# Reshaping a nanobody against a RelE/ParE family toxin

The surface this nanobody covers is made of two helices and a neighbouring strand, with hydrophobic side chains lying among polar and charged ones. It belongs to the target, a RelE/ParE family toxin from a type II toxin-antitoxin system of Synechococcales. Every structure and every effect on binding described here comes from computation, not experiment.

Target sequence: MTLPEVRFLPEALEELLETQRWYGMCEPALANDFAQTVASAVERIRHSPQSFPLIHGRIRRLVLSRFPYAIYFREQGAEILVIALHGRQDPRRWQRRS

Starting nanobody: QVQLVESGGGLVQAGGSLRLSCAASGFTSPILYMAWYRQAPGKEREWVAAIYVPDGDTKYADSVKGRFTISRDNAKNTVYLQMNSLKPEDTAVYYCYVISSSIYWGQGTQVTVSA

The two are predicted to dock like this:
């Protein structure tokens, strides 16, 4: 069985890279710890997307370990679409993307 | 279809050198970030080195600074890891990691450094 492809919306990619770069202003190891944490989270999502709670409609949320951010995603056919990566803020910022 | 193919791994004596390659093909969106990670048996995967593609900025883990060099062939979408002064602690499966429209991992190439 082929695992689903995970695809990021452009806004989610921007959030990922901006956050990664922001941590890198503190120190390079922190930026790369964040990147690895996100990558590991995406693999967890890929393997068991339905193990994460629905928080709004078809959107599920994974809260990152050790960082105050979450990944917001939904299943879309044979792939998984990441719609946002950001802190626990006003949910209306990503609900329009769903 | 997107492919990442690592090569260049193998068995080498401590103090030796290896050059890893990761050839990226099938990408229809810009590649934004390329990196190497490694995983030793029973350990978590750890970051080694990275390039932020738009500006060419490179970063290294402290454990490899001065010994490893990451570089990119802009024309071929290929990233390299030149590993010098290898130590037994560098023994691991090395993985290519790319951010483009998604996050992509290569299949890994084994590097074994004997004393």
């Amino acid at each position: 069985m082929t695992l689903p492809e995970v695809r990021f919306l452009p806004e989610a990619l921007e959030e990922l890279l901006e956050t990664q770069r922001w941590y890198g202003m503190c120190e390079p190891a922190l930026a790369n710890d964040f990147a690895q944490t996100v990558a590991s989270a995406v693999e967890r999502i890929r393997h068991s997307p339905q193990s994460f709670p629905l928080i709004h409609g078809r959107i599920r949320r994974l809260v990152l370990s050790r960082f105050p951010y979450a990944i917001y995603f939904r299943e879309q056919g044979a792939e998984i679409l990441v719609i946002a990566l950001h802190g626990r803020q006003d949910p209306r910022r990503w609900q329009r993307r769903s | 279809q997107v492919q990442l193919v690592e090569s260049g791994g193998g068995l080498v004596q401590a103090g030796g050198s290896l050059r890893l390659s990761c050839a990226a093909s099938g990408f229809t969106s810009p590649i934004l970030y390329m990196a190497w990670y490694r995983q030793a048996p029973g350990k978590e995967r750890e970051w080694v080195a990275a390039i932020y593609v738009p500006d060419g900025d490179t970063k290294y883990a402290d454990s490899v600074k001065g010994r490893f060099t990451i570089s990119r062939d802009n024309a071929k979408n290929t990233v390299y890891l030149q590993m010098n002064s290898l130590k037994p602690e560098d023994t691991a499966v090395y993985y290519c990691y790319v951010i483009s429209s998604s996050i992509y991992w290569g299949q890994g190439t084994q590097v074994t450094v004997s004393a």

In the starting model, the binder's CDR3 loop runs along the target's strand, hydrogen-bonding to the backbone of Val6 and Phe8. CDR1 rests on target Leu17, CDR2 meets target Gln20 and Arg21, and the framework covers target Asn32 and Gln36. Each step makes replacements in the working design, the best binder so far, and is judged against it.

## Step 1: Tyr104 to Lys

It seems that Tyr104 to Lys, placed in the starting nanobody, is unfavorable to predicted binding. The CDR3 tyrosine only grazes target Glu5. A lysine might be expected to pair with that acid, but the variant cannot be placed reliably on the target, so contacts do not explain the result. Tyr104 stays.

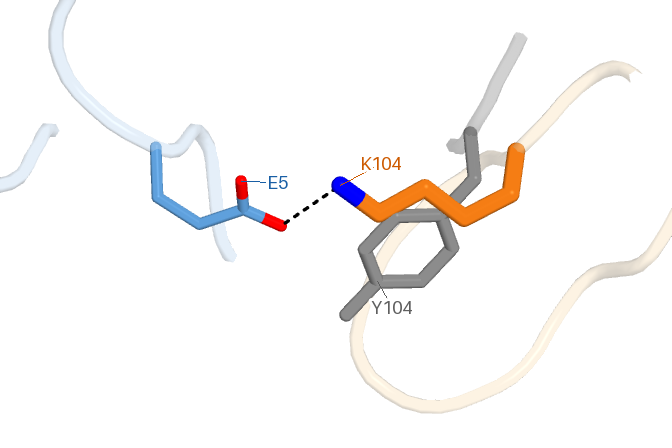
Binder Tyr104 to Lys beside target Glu5, with the old side chain gray, the new one orange and the target blue. Throughout, dashed lines are the polar contacts of just the one model drawn; some don't hold up in repeat predictions, and the text doesn't count them.

## Step 2: Pro54 to Arg

Once Pro54 is changed to Arg, the binder is predicted to grip the target more tightly. The CDR2 proline has no lasting contact, whereas the long, positive arginine just reaches target Glu14, which suggests a helpful attraction. Elsewhere, binder Asp57 gains a salt bridge to target Arg21 and binder Tyr97 loses its packing against target Ala39, so part of the effect may be indirect. Arg54 joins the working design.

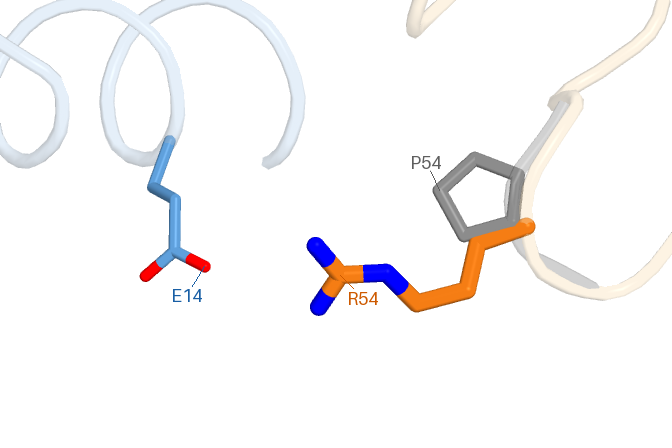
Binder Pro54 to Arg near target Glu14, with the old binder laid onto the new pose.

## Step 3: Ile103 to Leu

When Ile103 to Leu is introduced, modelled binding improves. This CDR3 isoleucine began against target Phe8, Ala39 and Val42, but after step 2 it rests on target Leu16. Leucine returns to the original hydrophobic patch, between strand and helix, and binder Tyr52 regains its hydrogen bond to target Gln20. The two side chains are the same size, so branching farther from the backbone probably gives the better fit. Leu103 is kept.

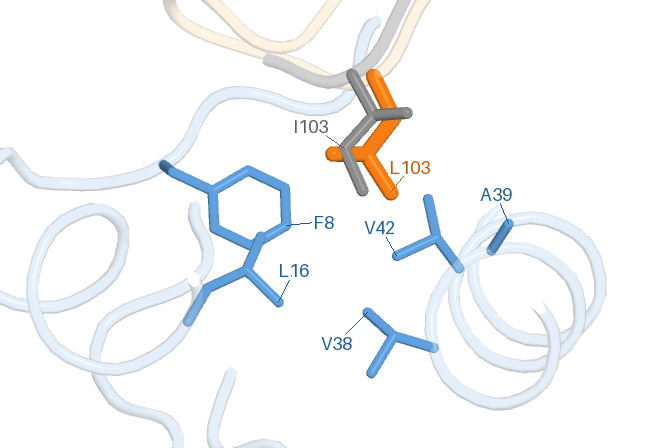
Binder Ile103 to Leu among target Phe8, Leu16, Val38, Ala39 and Val42.

## Step 4: Asp55 to Glu

With Asp55 changed to Glu, the binder's hold is expected to stay about the same. The CDR2 aspartate forms a salt bridge with target Arg21. Glutamate preserves it and also lies against the arginine, but the extra reach apparently adds little to a charge pair that is already made. The working design retains Asp55.

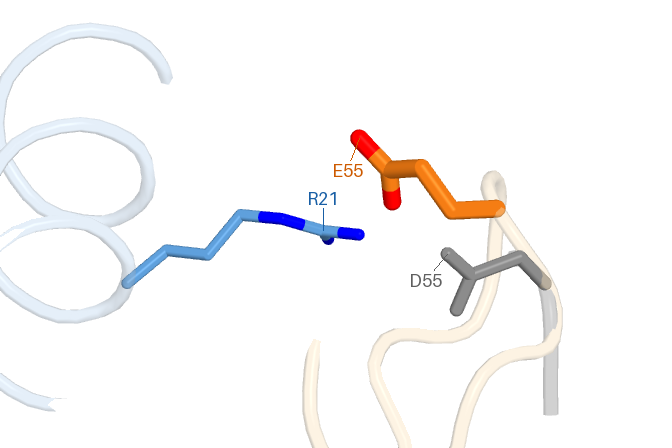
Binder Asp55 to Glu beside target Arg21.

## Step 5: Ile99 to Leu

Ile99 to Leu appears unfavorable to computed binding. In CDR3, the isoleucine sits against target Leu16 and Leu17, and leucine keeps both while adding target Leu13. These contacts do not account for the loss. The same exchange helped at binder position 103, a reminder that even a conservative replacement depends on its site. Ile99 stays.

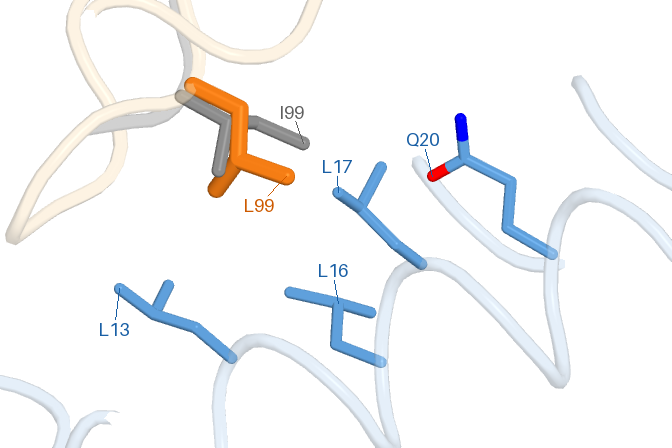
Binder Ile99 to Leu with target Leu13, Leu16, Leu17 and Gln20.

## Step 6: Leu32 to Arg and Asp55 to Glu

Once Leu32 to Arg and Asp55 to Glu are made, the predicted grip is tighter than the working design's. In CDR1, Leu32 lies against target Leu13 and Leu17. Arginine keeps the Leu17 contact and adds a salt bridge to target Glu14. Binder Glu55 leans on target Arg21 without the aspartate's salt bridge, and binder Tyr33 comes away from target Leu17.

Since Glu55 alone made little difference in step 4, Arg32 is the likely source of the gain: its hydrocarbon stem and charged tip suit a spot where a leucine adjoins an acid. Both replacements are carried forward.

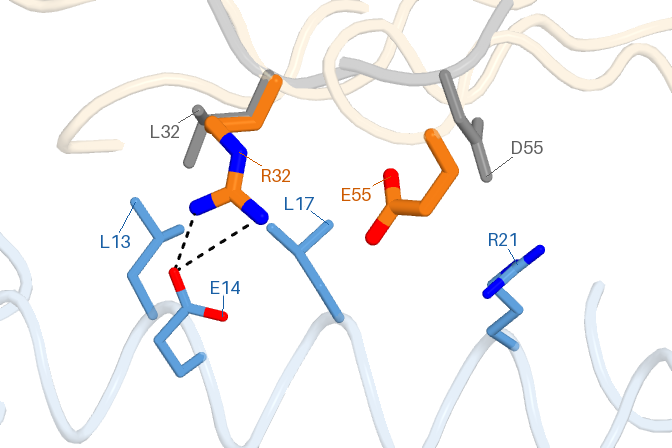
Binder Leu32 to Arg and Asp55 to Glu with target Leu13, Glu14, Leu17 and Arg21.

## Step 7: Ser101 to Asp

When Ser101 to Asp is introduced, predicted binding is essentially unchanged. Either residue at this CDR3 position makes a backbone-to-backbone hydrogen bond with target Phe8, and aspartate adds a salt bridge to target Arg7. The cost of drawing charged groups out of water may cancel that attraction. The replacement is not adopted.

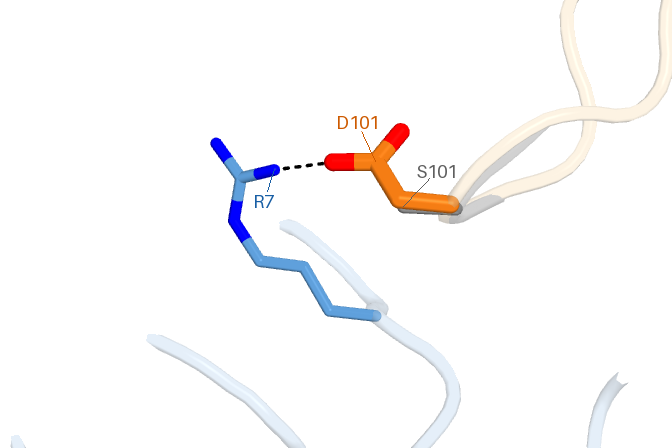
Binder Ser101 to Asp beside target Arg7.

## Step 8: Arg32 to Ser

With Arg32 changed to Ser, the binder's hold is expected to loosen greatly. The salt bridge to target Glu14 disappears, and the short serine only brushes target Leu13 and Leu17. Binder Trp47 also loses its packing against target Pro28. This single replacement supports the reading of step 6, that the position benefits from both length and positive charge. Arg32 stays.

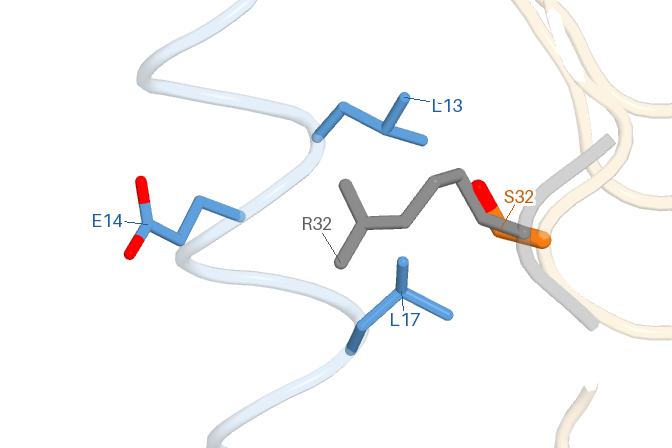
Binder Arg32 to Ser with target Leu13, Glu14 and Leu17.

## Step 9: Ser101 to Asp and Tyr104 to Lys

It seems that Ser101 to Asp and Tyr104 to Lys, placed together, are favorable to modelled binding. Asp101 keeps the backbone bond to target Phe8 and lies against target Arg7, forming a salt bridge with it. Where Tyr104 had no stable contact, Lys104 pairs with target Glu5. The gain comes although the lysine is near the like-charged target Arg46 and binder Ser102 loses its hydrogen bond to the backbone of target Val6.

Asp101 alone was neutral, and Lys104 alone was unfavorable in the starting nanobody. They may cooperate by matching opposite charges along the target's strand, though the replacements adopted since step 1 could also be helping the lysine. Both enter the working design.

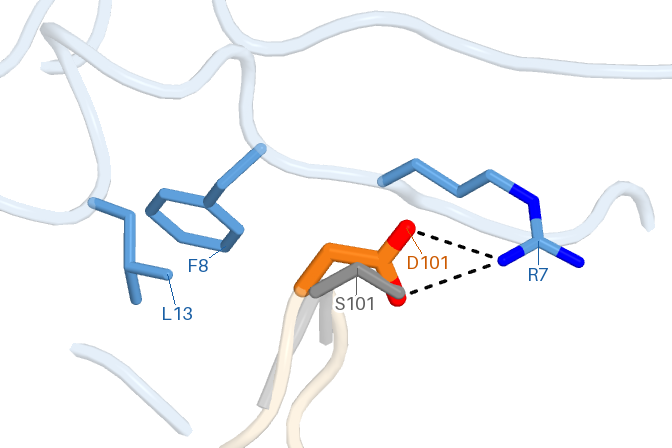
Binder Ser101 to Asp with target Arg7, Phe8 and Leu13.

## Step 10: Tyr33 to Ser and Asp57 to Tyr

Once Tyr33 to Ser and Asp57 to Tyr are made, the binder is predicted to grip far more loosely. In CDR1, a ring resting on target Gln20 gives way to a serine that skims target Leu17. In CDR2, the salt bridge to target Arg21 gives way to glancing contact with it and target Met25.

Binder Glu55 takes over the bridge, but hydrogen bonds from binder Trp47 to target Asn32 and from binder Tyr52 to target Gln20 are lost. Either replacement could be responsible, and neither is kept.

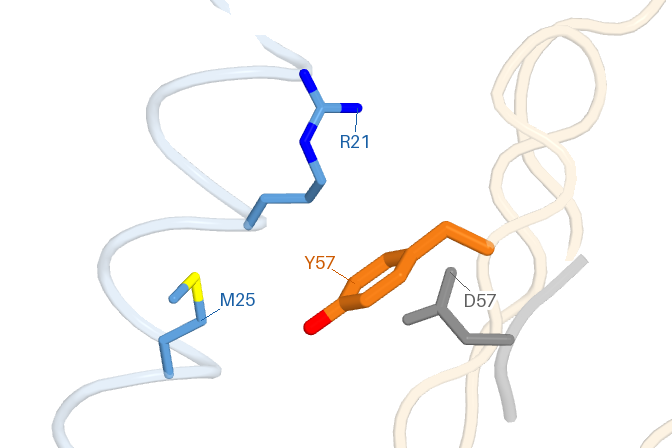
Binder Asp57 to Tyr near target Arg21 and Met25.

## Step 11: Glu55 to Gln and Leu103 to Val

When Glu55 to Gln and Leu103 to Val are introduced, computed binding is much weakened. Glutamine lies against target Arg21 as glutamate did, but without the negative charge. Valine keeps target Phe8 while losing leucine's contacts with target Val38 and Val42. An underfilled hydrophobic patch is a plausible cause, although the lost charge may contribute. Both are set aside.

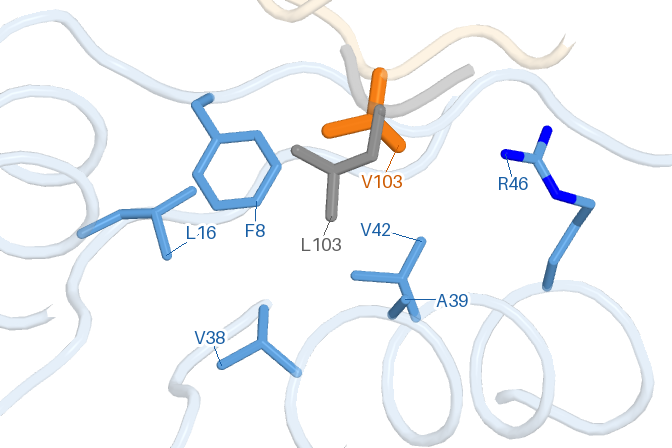
Binder Leu103 to Val among target Phe8, Leu16, Val38, Ala39, Val42 and Arg46.

## Step 12: Tyr52 to Arg and Tyr97 to His

With Tyr52 to Arg and Tyr97 to His present, the predicted hold loosens sharply. In CDR2, Tyr52 hydrogen-bonds to target Gln20 and rests on target Arg21, while Tyr97 in CDR3 lightly meets target Ala35 and Ala39. The variant has no dependable modelled position, so its contacts are unknown. Repulsion between the new arginine and target Arg21 is one possibility. Both tyrosines stay.

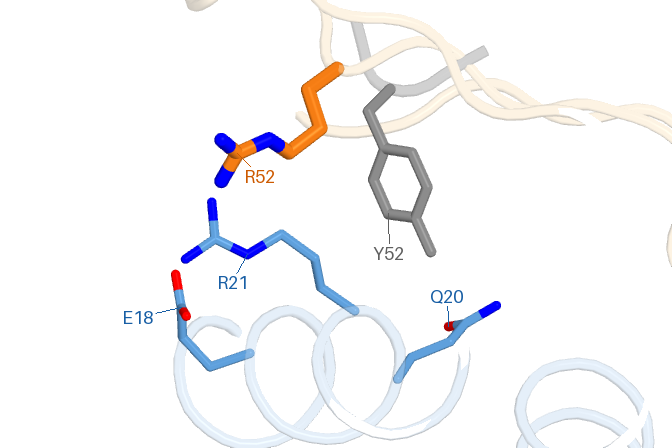
Binder Tyr52 to Arg with target Glu18, Gln20 and Arg21.

## Step 13: Tyr52 to Gln and Leu103 to Trp

Tyr52 to Gln with Leu103 to Trp appears highly unfavorable to predicted binding. How this variant sits is also uncertain, so only the old contacts offer clues. Glutamine removes the ring that lay against target Arg21, and tryptophan may be too bulky for leucine's place by target Phe8, Val38 and Val42. The effects cannot be separated, and neither replacement is adopted.

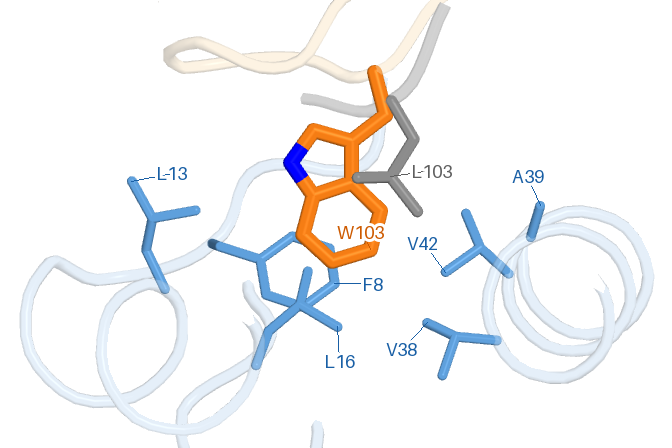
Binder Leu103 to Trp near target Phe8, Val38 and Val42, with the variant laid onto the earlier design's pose.

## Step 14: Tyr33 to Arg and Ser100 to Pro

Once Tyr33 to Arg and Ser100 to Pro are made, a far looser grip is expected. Tyr33 rests on target Gln20 and Ser100 grazes target Leu13, but the variant yields no trustworthy arrangement to compare. Arginine might be repelled by nearby target Arg21, or proline might distort CDR3 just before it pairs with the target's strand. The working design is unchanged.

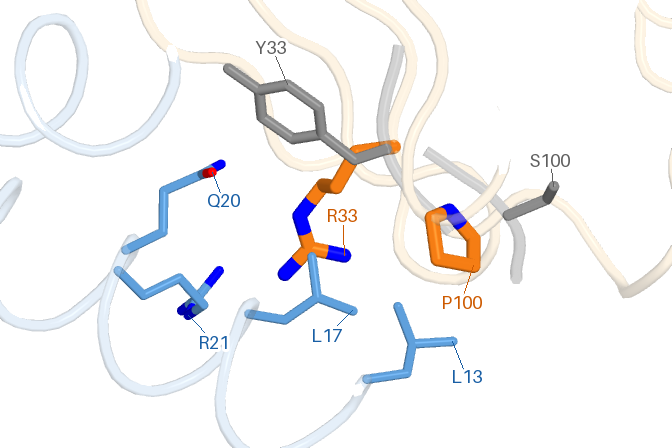
Binder Tyr33 to Arg and Ser100 to Pro with target Leu13, Leu17, Gln20 and Arg21, the variant laid onto the earlier design's pose.

## Step 15: Ser102 to Asn

When Ser102 to Asn is introduced, modelled binding is left much as it was. Both small polar side chains make only faint contact from CDR3 with target Glu5 and Val6, so there is seemingly little to choose between them. Ser102 stays.

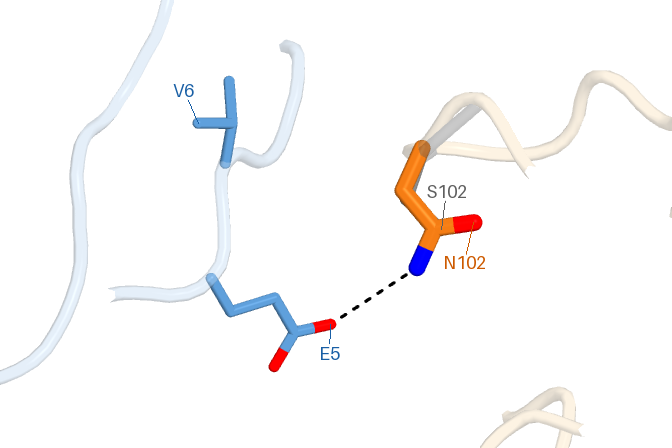
Binder Ser102 to Asn beside target Glu5 and Val6.

## Step 16: Tyr97 to Met and Asp101 to Leu

With Tyr97 to Met and Asp101 to Leu in place, the computed hold loosens greatly. Methionine gives up the tyrosine's light contact with target Ala35 and Ala39. Leu101 keeps the backbone bond to target Phe8 but trades the salt bridge with target Arg7 for contact with target Pro10. Binder Leu103 also slips from target Phe8 and Val42, suggesting that the pair disturbs CDR3 more widely. Neither is kept.

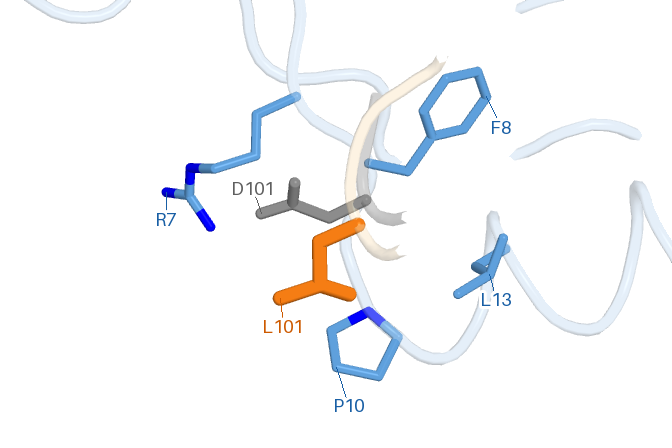
Binder Asp101 to Leu with target Arg7, Phe8, Pro10 and Leu13.

## Step 17: Ser100 to Asp and Ser102 to Val

It seems that Ser100 to Asp with Ser102 to Val is unfavorable to predicted binding. Position 100 still only brushes target Leu13, while valine turns a faint contact into packing against target Glu5 and Arg7. However, binder Ile99 loses its seat on target Leu16 and Leu17, which may outweigh that gain. Both serines remain.

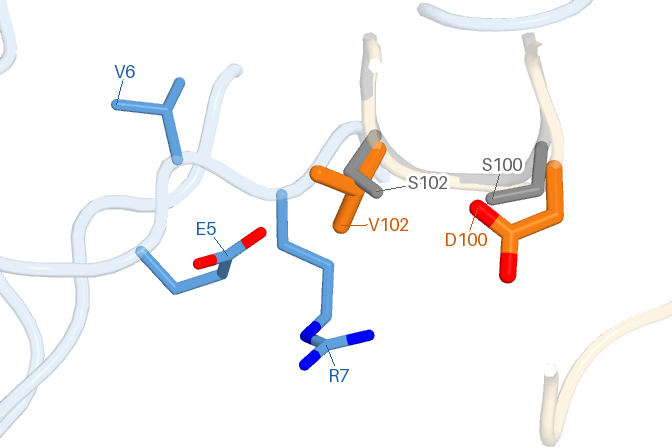
Binder Ser102 to Val and Ser100 to Asp with target Glu5, Val6 and Arg7.

## Step 18: Asp101 to Leu and Leu103 to Val

Once Asp101 to Leu and Leu103 to Val are made, the modelled grip is far looser. Leu101 again exchanges target Arg7 for Pro10. Val103 again keeps target Phe8 but misses Val38 and Val42, here adding a backbone hydrogen bond to target Val6.

Binder Tyr37 gains contact with target Ala39, and binder Trp105 a hydrogen bond to target Glu43. Meanwhile, binder Trp47 loses target Pro28 and its hydrogen bond to target Asn32, and binder Ile99 leaves target Leu17. The new contacts apparently do not make up for the old, and both replacements are dropped.

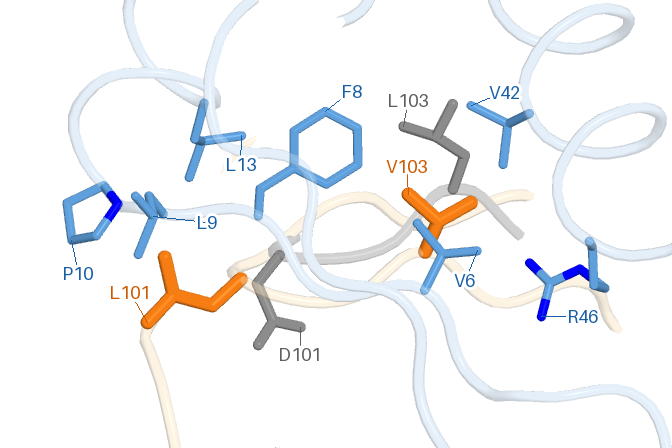
Binder Asp101 to Leu and Leu103 to Val with target residues including Val6, Phe8, Pro10 and Val42.

## The resulting design

The best design is the one from step 9, which is predicted to bind far better than the start and has a confidently modelled interface. It carries Leu32 to Arg, Pro54 to Arg, Asp55 to Glu, Ser101 to Asp, Ile103 to Leu and Tyr104 to Lys.

Final sequence: QVQLVESGGGLVQAGGSLRLSCAASGFTSPIRYMAWYRQAPGKEREWVAAIYVREGDTKYADSVKGRFTISRDNAKNTVYLQMNSLKPEDTAVYYCYVISDSLKWGQGTQVTVSA

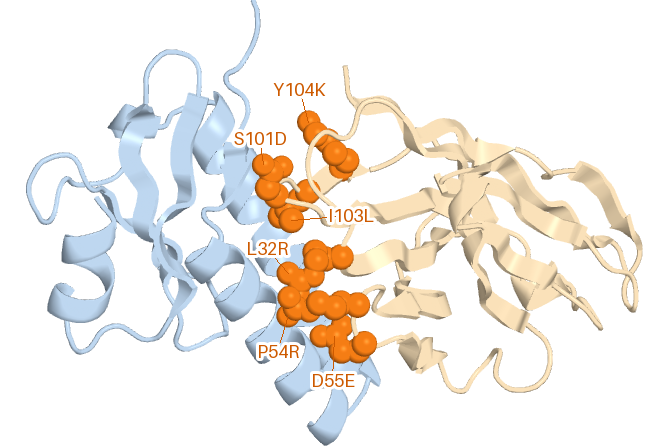
The whole final complex, with the target pale blue, the binder pale orange and the side chains that differ from the start as orange spheres.

## What this target wants from a binder

The predictions favor a closely fitted hydrophobic centre: leucine at binder position 103 against target Phe8, Val38 and Val42, and isoleucine at 99 against target Leu16 and Leu17. Binder Tyr33 and Tyr52 cover target Gln20 and Arg21, while framework Tyr37, Arg45 and Trp47, never varied here, meet the other helix.

Around that centre, they favor complementary charges. Binder Arg32 and Arg54 both form salt bridges with target Glu14 in the final model, and binder Asp57 pairs with target Arg21, beside which either acid serves at binder position 55. Binder Asp101 and Lys104 are favored together, facing target Arg7 and Glu5, with the backbone bond to target Phe8 intact.

The predictions argue directly against serine at binder position 32 and leucine at 99. With less certainty, because the replacements came in pairs, they discourage shrinking or enlarging Leu103, removing the acids at 55, 57 and 101, giving up the tyrosines at 33, 52 and 97, and placing proline or aspartate at 100.